Researcher: The target is a glycosyl transferase from Bacillales, possibly just one domain of it: MEVRLFYRTQRDLATALNQLVDAYWQEEIKEDELIEGIKSMYEHNQEKLIKNNEFTKVVQQQSGKRRLAIVGKILEKEIG

The starting binder is an antibody Fv: VH: QVQLQESGPGLVKPSQTLSLTCSFSGFSFSTSGVAVGWIRQPSGKGLEWLAYIYADDDKYYNPSLKSRLTISKDTSKNQVSLKITSVTAADTAVYFCARLGSLSFTYWGQGTLVTVSS VL: DIQMTQSTSSLSASVGDRVTITCRASQRIKSYLAWYQQKPGKAVKLLIYYASRLHSGVPSRFSGSGSGTDYTLTISSLQQEDFATYFCQQNLRTNFTFGQGTKLEIK

Computed backbone of the complex, before any changes:
């Protein structure tokens, strides 16, 4: 699964984030690949994903609590 | 199976516009998270990134050259094009197109030489 | 802009040697660094991405390491086909930049 380095909009980023998490849930990708993709999405798109220590409103609305719980744990552990 | 091929004019006169086309196969431009970009190399020198474009028309340009560069795509033909206006001898180089994947330029064309000469 | 510096422009070595090529970034790039191999008249080949991950089909004698601003490419036992020019490249920021290259020559 190819993940973009840079996304134009928060909606596009959320769509890609959802596809990545869903692929992990469907066992199409392994945990290492999920972690790598989420780190890259954050490091290259920072304020489109997280602003003022919160997920952006667009990401919250489009990705939902269940996906963002996983994403939040990964970023907290890997970024720190 | 992923292949990219550059085509260009070979020779361009100073002050003219240089036009390049990248034709690619082995991946779907519109359904992948990839971009296609251009890198050049003057003879005996290093690599210089020029531009890349995603399927949704999101474009990125080298800021030192941005005023002279235009990147575009034709998704139905699996082609990406680059134009460089007002060329000088400094634009003489081998021009490569390459696929930008998740973390690198994963596949490159063989390059096409463009010489700017009167 | 992030400047990439390869302090050695040319390096001579013999088949079987262990070779190390270095690359320094002007600021921290968080391992978003790739290594490429270039031979005259041929398409550039990706060797290493994310500082240390080997691209599919690249021989295991190639390895990458480093963090922060300092990164290295190592060839553990140099082969005849490894004589080429090697470039590092950062892809943390939209303005991608390459090192100036290190040409590896037969001694």
């Amino acid at each position: 699964m190819e993940v973009r380095l840079f996304y134009r909009t928060q909606r596009d980023l959320a769509t890609a984030l959802n596809q990545l998490v869903d692929a992990y849930w469907q066992e199409e990708i392994k945990e290492d690949e999920l972690i790598e993709g989420i780190k890259s999405m954050y490091e290259h798109n920072q304020e489109k994903l997280i602003k003022n220590n919160e997920f952006t409103k667009v990401v919250q609305q489009q990705s939902g609590k269940r996906r963002l719980a996983i994403v939040g744990k990964i970023l907290e552990k890997e970024i720190g | 199976q992923v292949q990219l091929q550059e085509s260009g004019p070979g020779l361009v006169k100073p002050s003219q516009t240089l036009s390049l086309t990248c034709s690619f196969s082995g991946f779907s431009f519109s359904t992948s998270g990839v971009a296609v970009g251009w890198i050049r190399q003057p003879s005996g020198k290093g690599l210089e990134w020029l531009a890349y474009i995603y399927a949704d028309d999101d474009k990125y340009y080298n800021p030192s050259l941005k005023s002279r560069l235009t990147i575009s795509k034709d998704t139905s033909k699996n082609q990406v094009s680059l134009k460089i206006t007002s060329v000088t001898a400094a634009d003489t180089a081998v021009y490569f197109c390459a696929r930008l994947g998740s973390l690198s330029f994963t596949y490159w064309g063989q390059g096409t030489l463009v010489t700017v000469s009167s | 802009d992030i400047q990439m510096t390869q302090s050695t422009s040319s390096l001579s070595a013999s088949v079987g040697d262990r070779v190390t090529i270095t690359c320094r970034a002007s600021q921290r790039i968080k391992s978003y660094l790739a290594w490429y191999q270039q031979k005259p008249g041929k398409a550039v080949k990706l060797l290493i991405y994310y500082a240390s991950r080997l691209h599919s089909g690249v021989p295991s004698r190639f390895s990458g390491s480093g963090s922060g601003t300092d990164y290295t490419l190592t060839i553990s036992s140099l082969q005849q086909e490894d004589f080429a020019t090697y470039f590092c490249q950062q892809n943390l920021r939209t303005n991608f930049t390459f090192g100036q290259g290190t040409k590896l020559e037969i001694k």

Where do they meet?

Modeller: Binder residues are marked HC or LC, for heavy or light chain, and numbered sequentially along each chain. The heavy chain mainly covers the target's N-terminal loop, Met1 to Arg8. The light chain shares target Leu5 and Phe6 and faces helical residues from Glu36 to Gln46. All structures and binding outcomes here are predictions, with no experimental measurements behind them.

Researcher: What does the first step, HC D56Y, do?

Modeller: The modelled interaction gets weaker. HC Asp56 forms salt bridges with target Arg4 and Arg8, whereas tyrosine finds no lasting contact. Losing that charge pairing probably outweighs any relief of repulsion from target Asp12. The starting design remains the baseline.

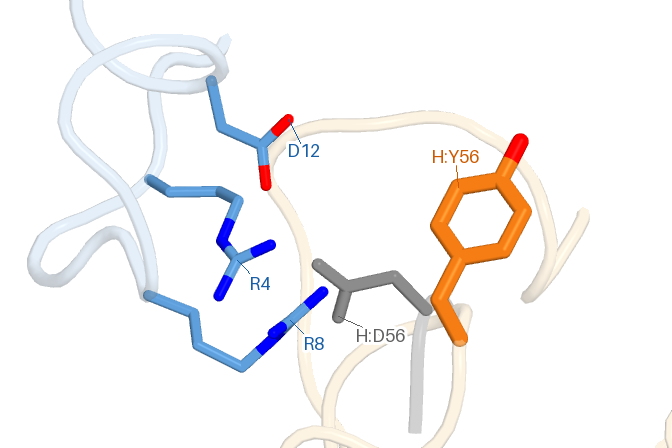
HC D56Y beside target Arg4, Arg8 and Asp12, with the old side chain gray, the new one orange and target residues blue. These views use one predicted model apiece and draw its polar contacts as dashes; the description keeps to bonds found in a majority of the models.

Researcher: And HC G33T + HC S102Y?

Modeller: This pair weakens the predicted interaction. HC Thr33 rests against target Arg4, but HC Tyr102 trades serine's hydrogen bonds with target Glu2 and the Val3 backbone for packing on Val3. Several other contacts also go. The lost bonds are a plausible cause, though neither replacement is tested alone.

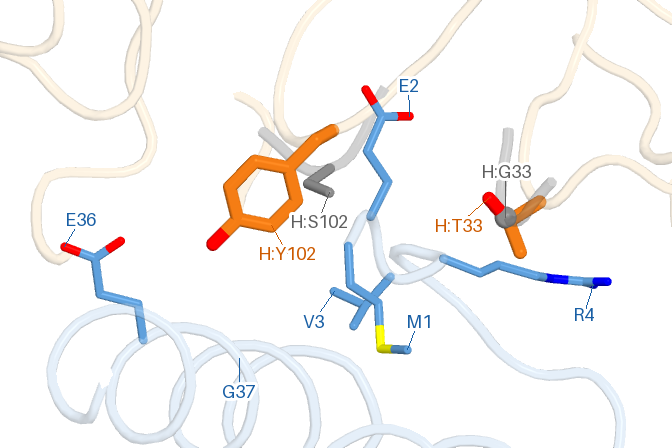
HC G33T + HC S102Y with target Met1 to Arg4, Glu36 and Gly37.

Researcher: How does HC V34H + HC D57Y fare?

Modeller: The modelled interaction becomes much weaker. HC His34 lies against target Glu2 as valine does, and HC Asp57 has only a glancing contact with target Arg8 to lose. HC Ser102 drops its hydrogen bond to the target Val3 backbone, but these changes hardly explain so large a decline.

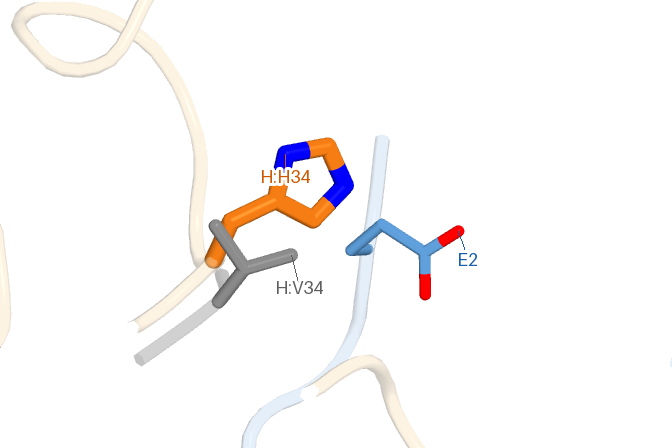
HC V34H next to target Glu2.

Researcher: What about HC Y54L + HC Y60F?

Modeller: Predicted binding is far weaker. In the baseline, HC Tyr54 lies against target Arg4 and HC Tyr60 against target Phe6. The variant cannot be placed reliably on the target, so its contacts are unknown.

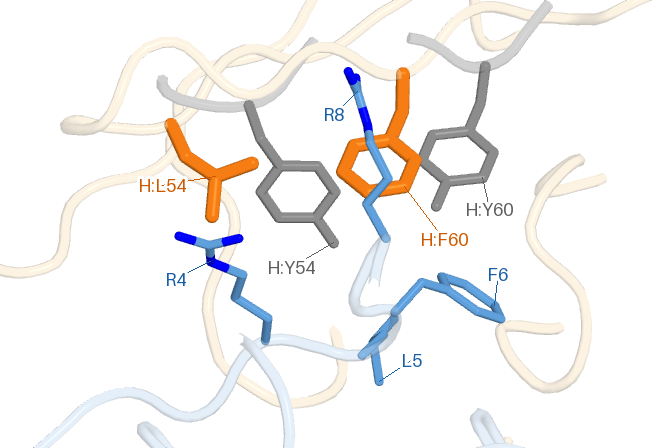
HC Y54L + HC Y60F with target Arg4, Leu5, Phe6 and Arg8.

Researcher: And HC Y54N by itself?

Modeller: Again the modelled interaction weakens sharply, with no dependable binding arrangement. Replacing HC Tyr54 is therefore enough to do this. Its ring may give target Arg4 a broad surface that asparagine cannot supply.

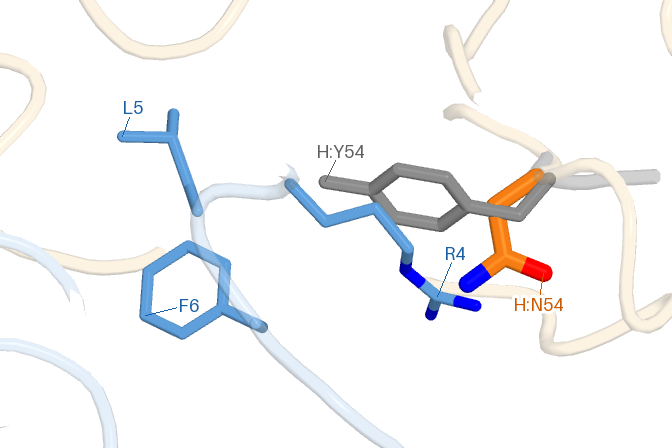
HC Y54N laid onto the earlier design's pose, near target Arg4, Leu5 and Phe6.

Researcher: What comes of HC L103Y + LC L92Y?

Modeller: The modelled interaction gets stronger, and this becomes the baseline. HC Tyr103 touches target Glu36 less than leucine does, while LC Tyr92 keeps leucine's faint contacts and also brushes target Gln46. Elsewhere, HC Asp58 gains a salt bridge to target Arg8, LC Tyr32 a hydrogen bond to target Glu43, and LC Asn91 packing against target Leu5. However, LC Lys30 loses its bridge to Glu43 and HC Leu100 its packing on Leu5. The benefit may be indirect, and neither replacement can take sole credit.

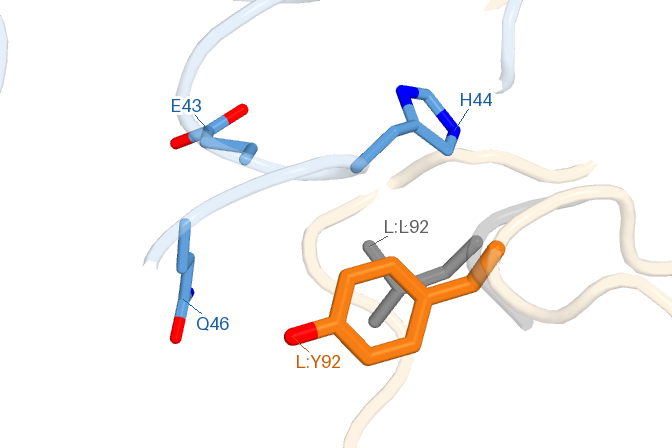
LC L92Y near target Glu43, His44 and Gln46.

Researcher: On that baseline, what does HC Y54I do?

Modeller: It makes the predicted interaction much weaker, leaving no trustworthy pose. Isoleucine is hydrophobic but branched, which suggests that packing against target Arg4 takes something more like tyrosine's flat ring.

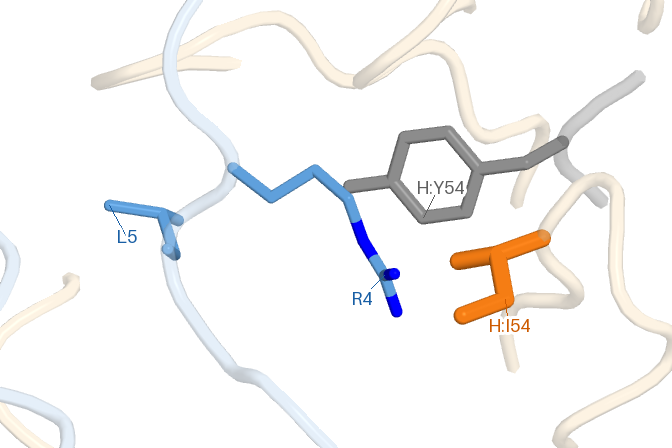
HC Y54I beside target Arg4 and Leu5.

Researcher: And HC Y54N + LC Y92F?

Modeller: The modelled interaction is far weaker, and the binder's placement is uncertain. HC Y54N alone does the same to the starting design, so this says little about removing the hydroxyl from LC Tyr92.

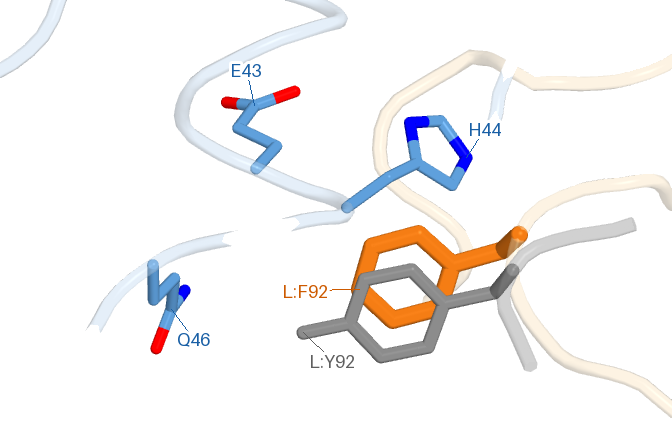
LC Y92F with target Glu43, His44 and Gln46.

Researcher: How about HC F29L + LC N91S?

Modeller: Predicted strength is about the same, so the baseline stays. Neither residue at HC 29 holds a target contact. LC Ser91 loses asparagine's packing against target Leu5 but keeps the hydrogen bond to target His44. That bond uses the binder's backbone, which may explain the tolerance.

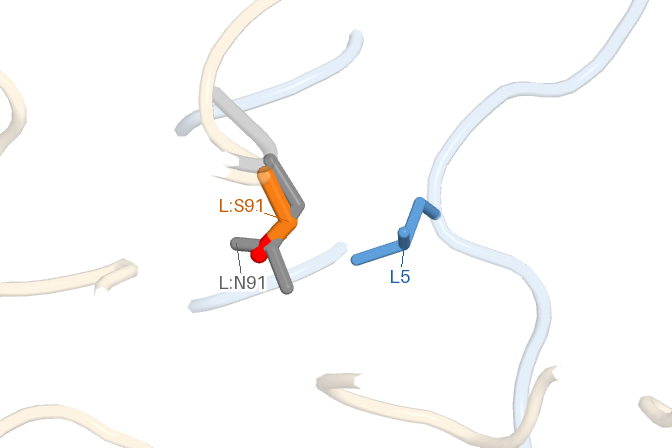
LC N91S next to target Leu5.

Researcher: What happens with LC T94E?

Modeller: It strengthens the modelled interaction and is carried forward. Glutamate sits against target Phe6 as threonine does, with no new salt bridge. Elsewhere, the HC Ser32 backbone gains a hydrogen bond to target Arg4. The improvement belongs to this replacement, though its own contacts do not explain it.

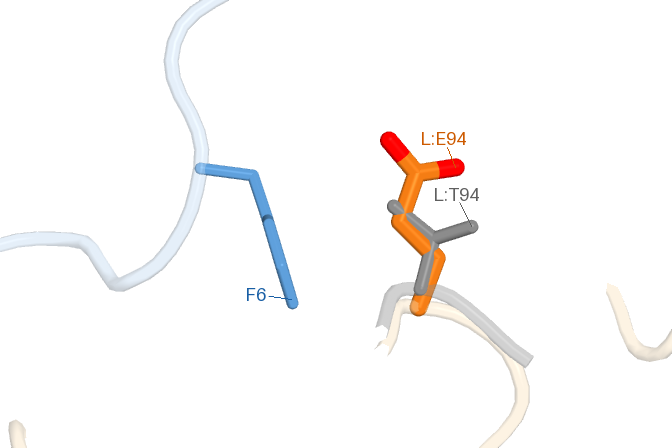
LC T94E beside target Phe6.

Researcher: And HC Y60F + LC Y32R?

Modeller: That step gives a much weaker modelled interaction. HC Phe60 keeps the packing but lacks the hydroxyl that, in this baseline, bonds to the target Phe6 backbone. LC Arg32 forms a salt bridge with target Glu43 in place of tyrosine's hydrogen bond, and gives up packing on target Ser40 and Glu43. Other losses include the bridge from HC Arg99 to target Glu2 and the bond from LC Tyr50 to target Lys39. Either replacement, or both, could be responsible.

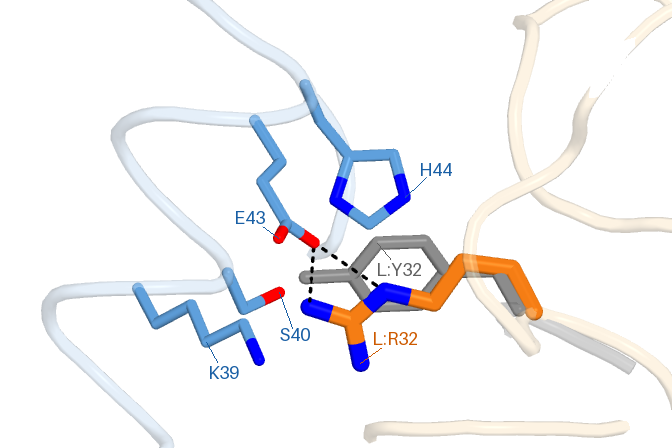
LC Y32R among target Lys39, Ser40, Glu43 and His44.

Researcher: What does LC R53Y change?

Modeller: The predicted interaction holds roughly level, and the baseline stands. LC Arg53 has a salt bridge to target Glu36, which tyrosine merely grazes. That bridge seems to add little, perhaps because water competes for both charges.

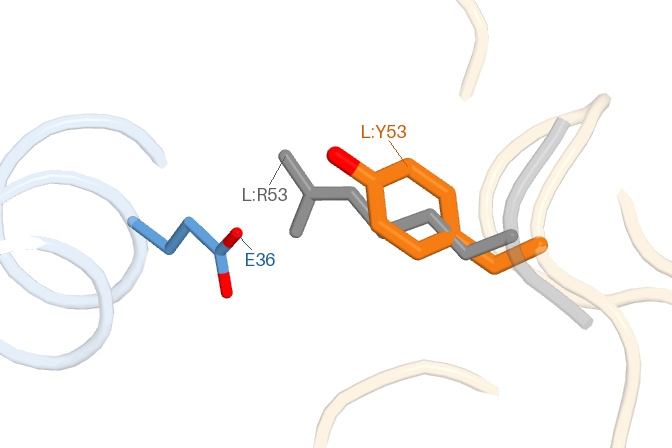
LC R53Y near target Glu36.

Researcher: What about HC Y60W + LC R93K?

Modeller: The modelled interaction grows stronger, and both enter the baseline. HC Trp60 gives up the hydrogen bond to the target Phe6 backbone but spreads across target Tyr7 as well as Phe6 and Arg8. LC Lys93, like arginine, only skims Phe6. The larger ring is a plausible explanation, but its effect is not isolated.

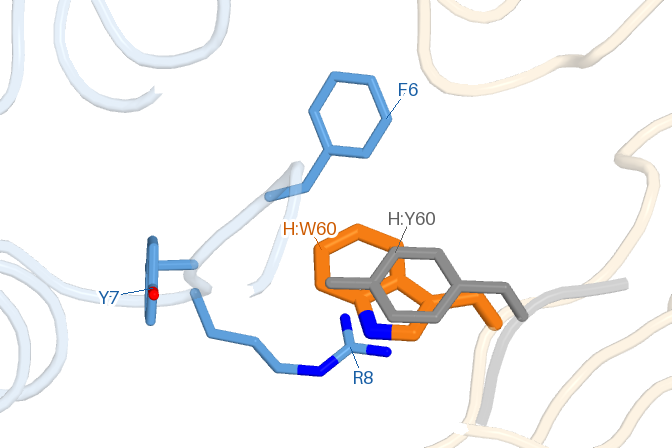
HC Y60W with target Phe6, Tyr7 and Arg8.

Researcher: And HC W60Y + LC E94P?

Modeller: Predicted binding weakens greatly. HC Tyr60 covers only target Phe6, and target Arg8 loses its salt bridge with HC Asp58 and its bond to the HC Lys59 backbone, despite gaining other contacts. LC Pro94 still meets Phe6, though proline may constrain its loop. The two effects cannot be separated.

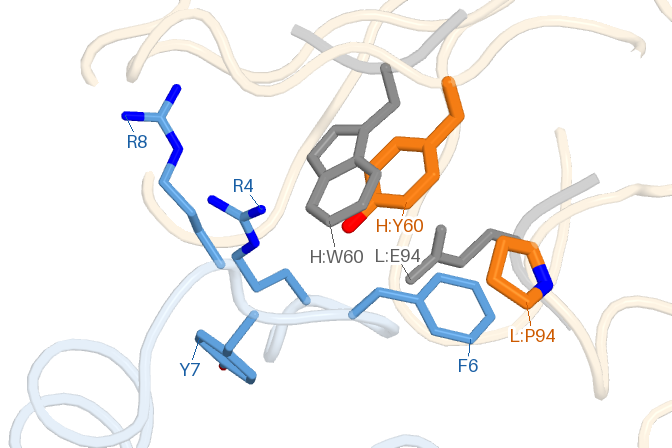
HC W60Y + LC E94P around target Arg4, Phe6, Tyr7 and Arg8.

Researcher: How does HC V34K turn out?

Modeller: The modelled interaction is essentially unchanged, so valine stays. Lysine replaces packing against target Glu2 with a salt bridge, and HC Tyr103 gains a hydrogen bond to target Glu36. The cost of stripping water from the charges may cancel those gains.

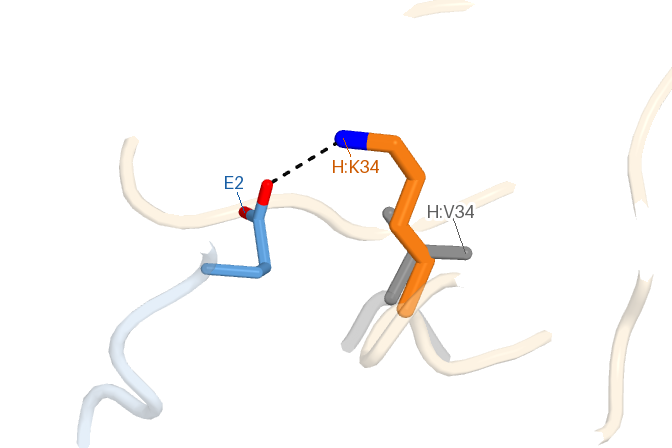
HC V34K beside target Glu2.

Researcher: Which design comes out best overall?

Modeller: The one carrying HC Y60W + HC L103Y + LC L92Y + LC R93K + LC T94E. It has a confidently modelled interface and far stronger predicted binding than the start: VH: QVQLQESGPGLVKPSQTLSLTCSFSGFSFSTSGVAVGWIRQPSGKGLEWLAYIYADDDKWYNPSLKSRLTISKDTSKNQVSLKITSVTAADTAVYFCARLGSYSFTYWGQGTLVTVSS VL: DIQMTQSTSSLSASVGDRVTITCRASQRIKSYLAWYQQKPGKAVKLLIYYASRLHSGVPSRFSGSGSGTDYTLTISSLQQEDFATYFCQQNYKENFTFGQGTKLEIK

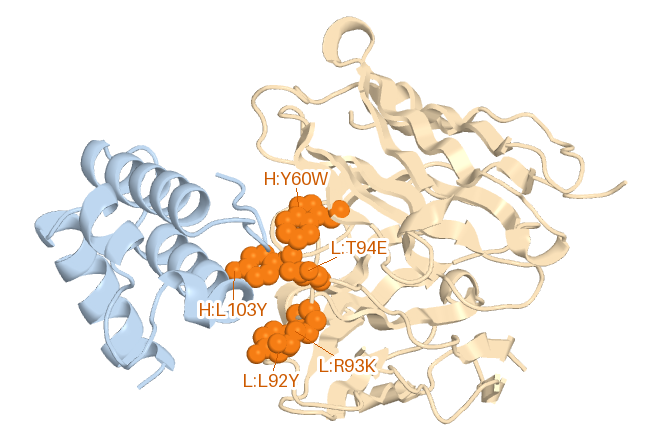
The whole final complex, with the target pale blue, the binder pale orange and side chains that differ from the start as orange spheres.

Researcher: So what does this target want from a binder?

Modeller: The predictions favor aromatic rings and acids around its N-terminal loop: HC Tyr54 against target Arg4, HC Trp60 across target Phe6 to Arg8, and HC Asp56 and Asp58 pairing with those arginines. They also favor LC Glu94 beside target Phe6, with LC Phe96 covering Leu5 and Phe6, and probably a small hydrogen-bonding residue, HC Ser102, at target Glu2 and Val3. On the helical side, the best model has LC Tyr32, Tyr50 and Tyr92 hydrogen bonding to target Glu43, Lys39 and Gln46, respectively.

Avoid giving up the ring at HC 54 or the acid at HC 56. Be wary of HC Phe60, LC Arg32 and LC Pro94, although the evidence against them comes only from paired replacements. Salt bridges to the target's glutamates appear less valuable: adding one at HC 34 or removing one at LC 53 leaves predicted binding about the same.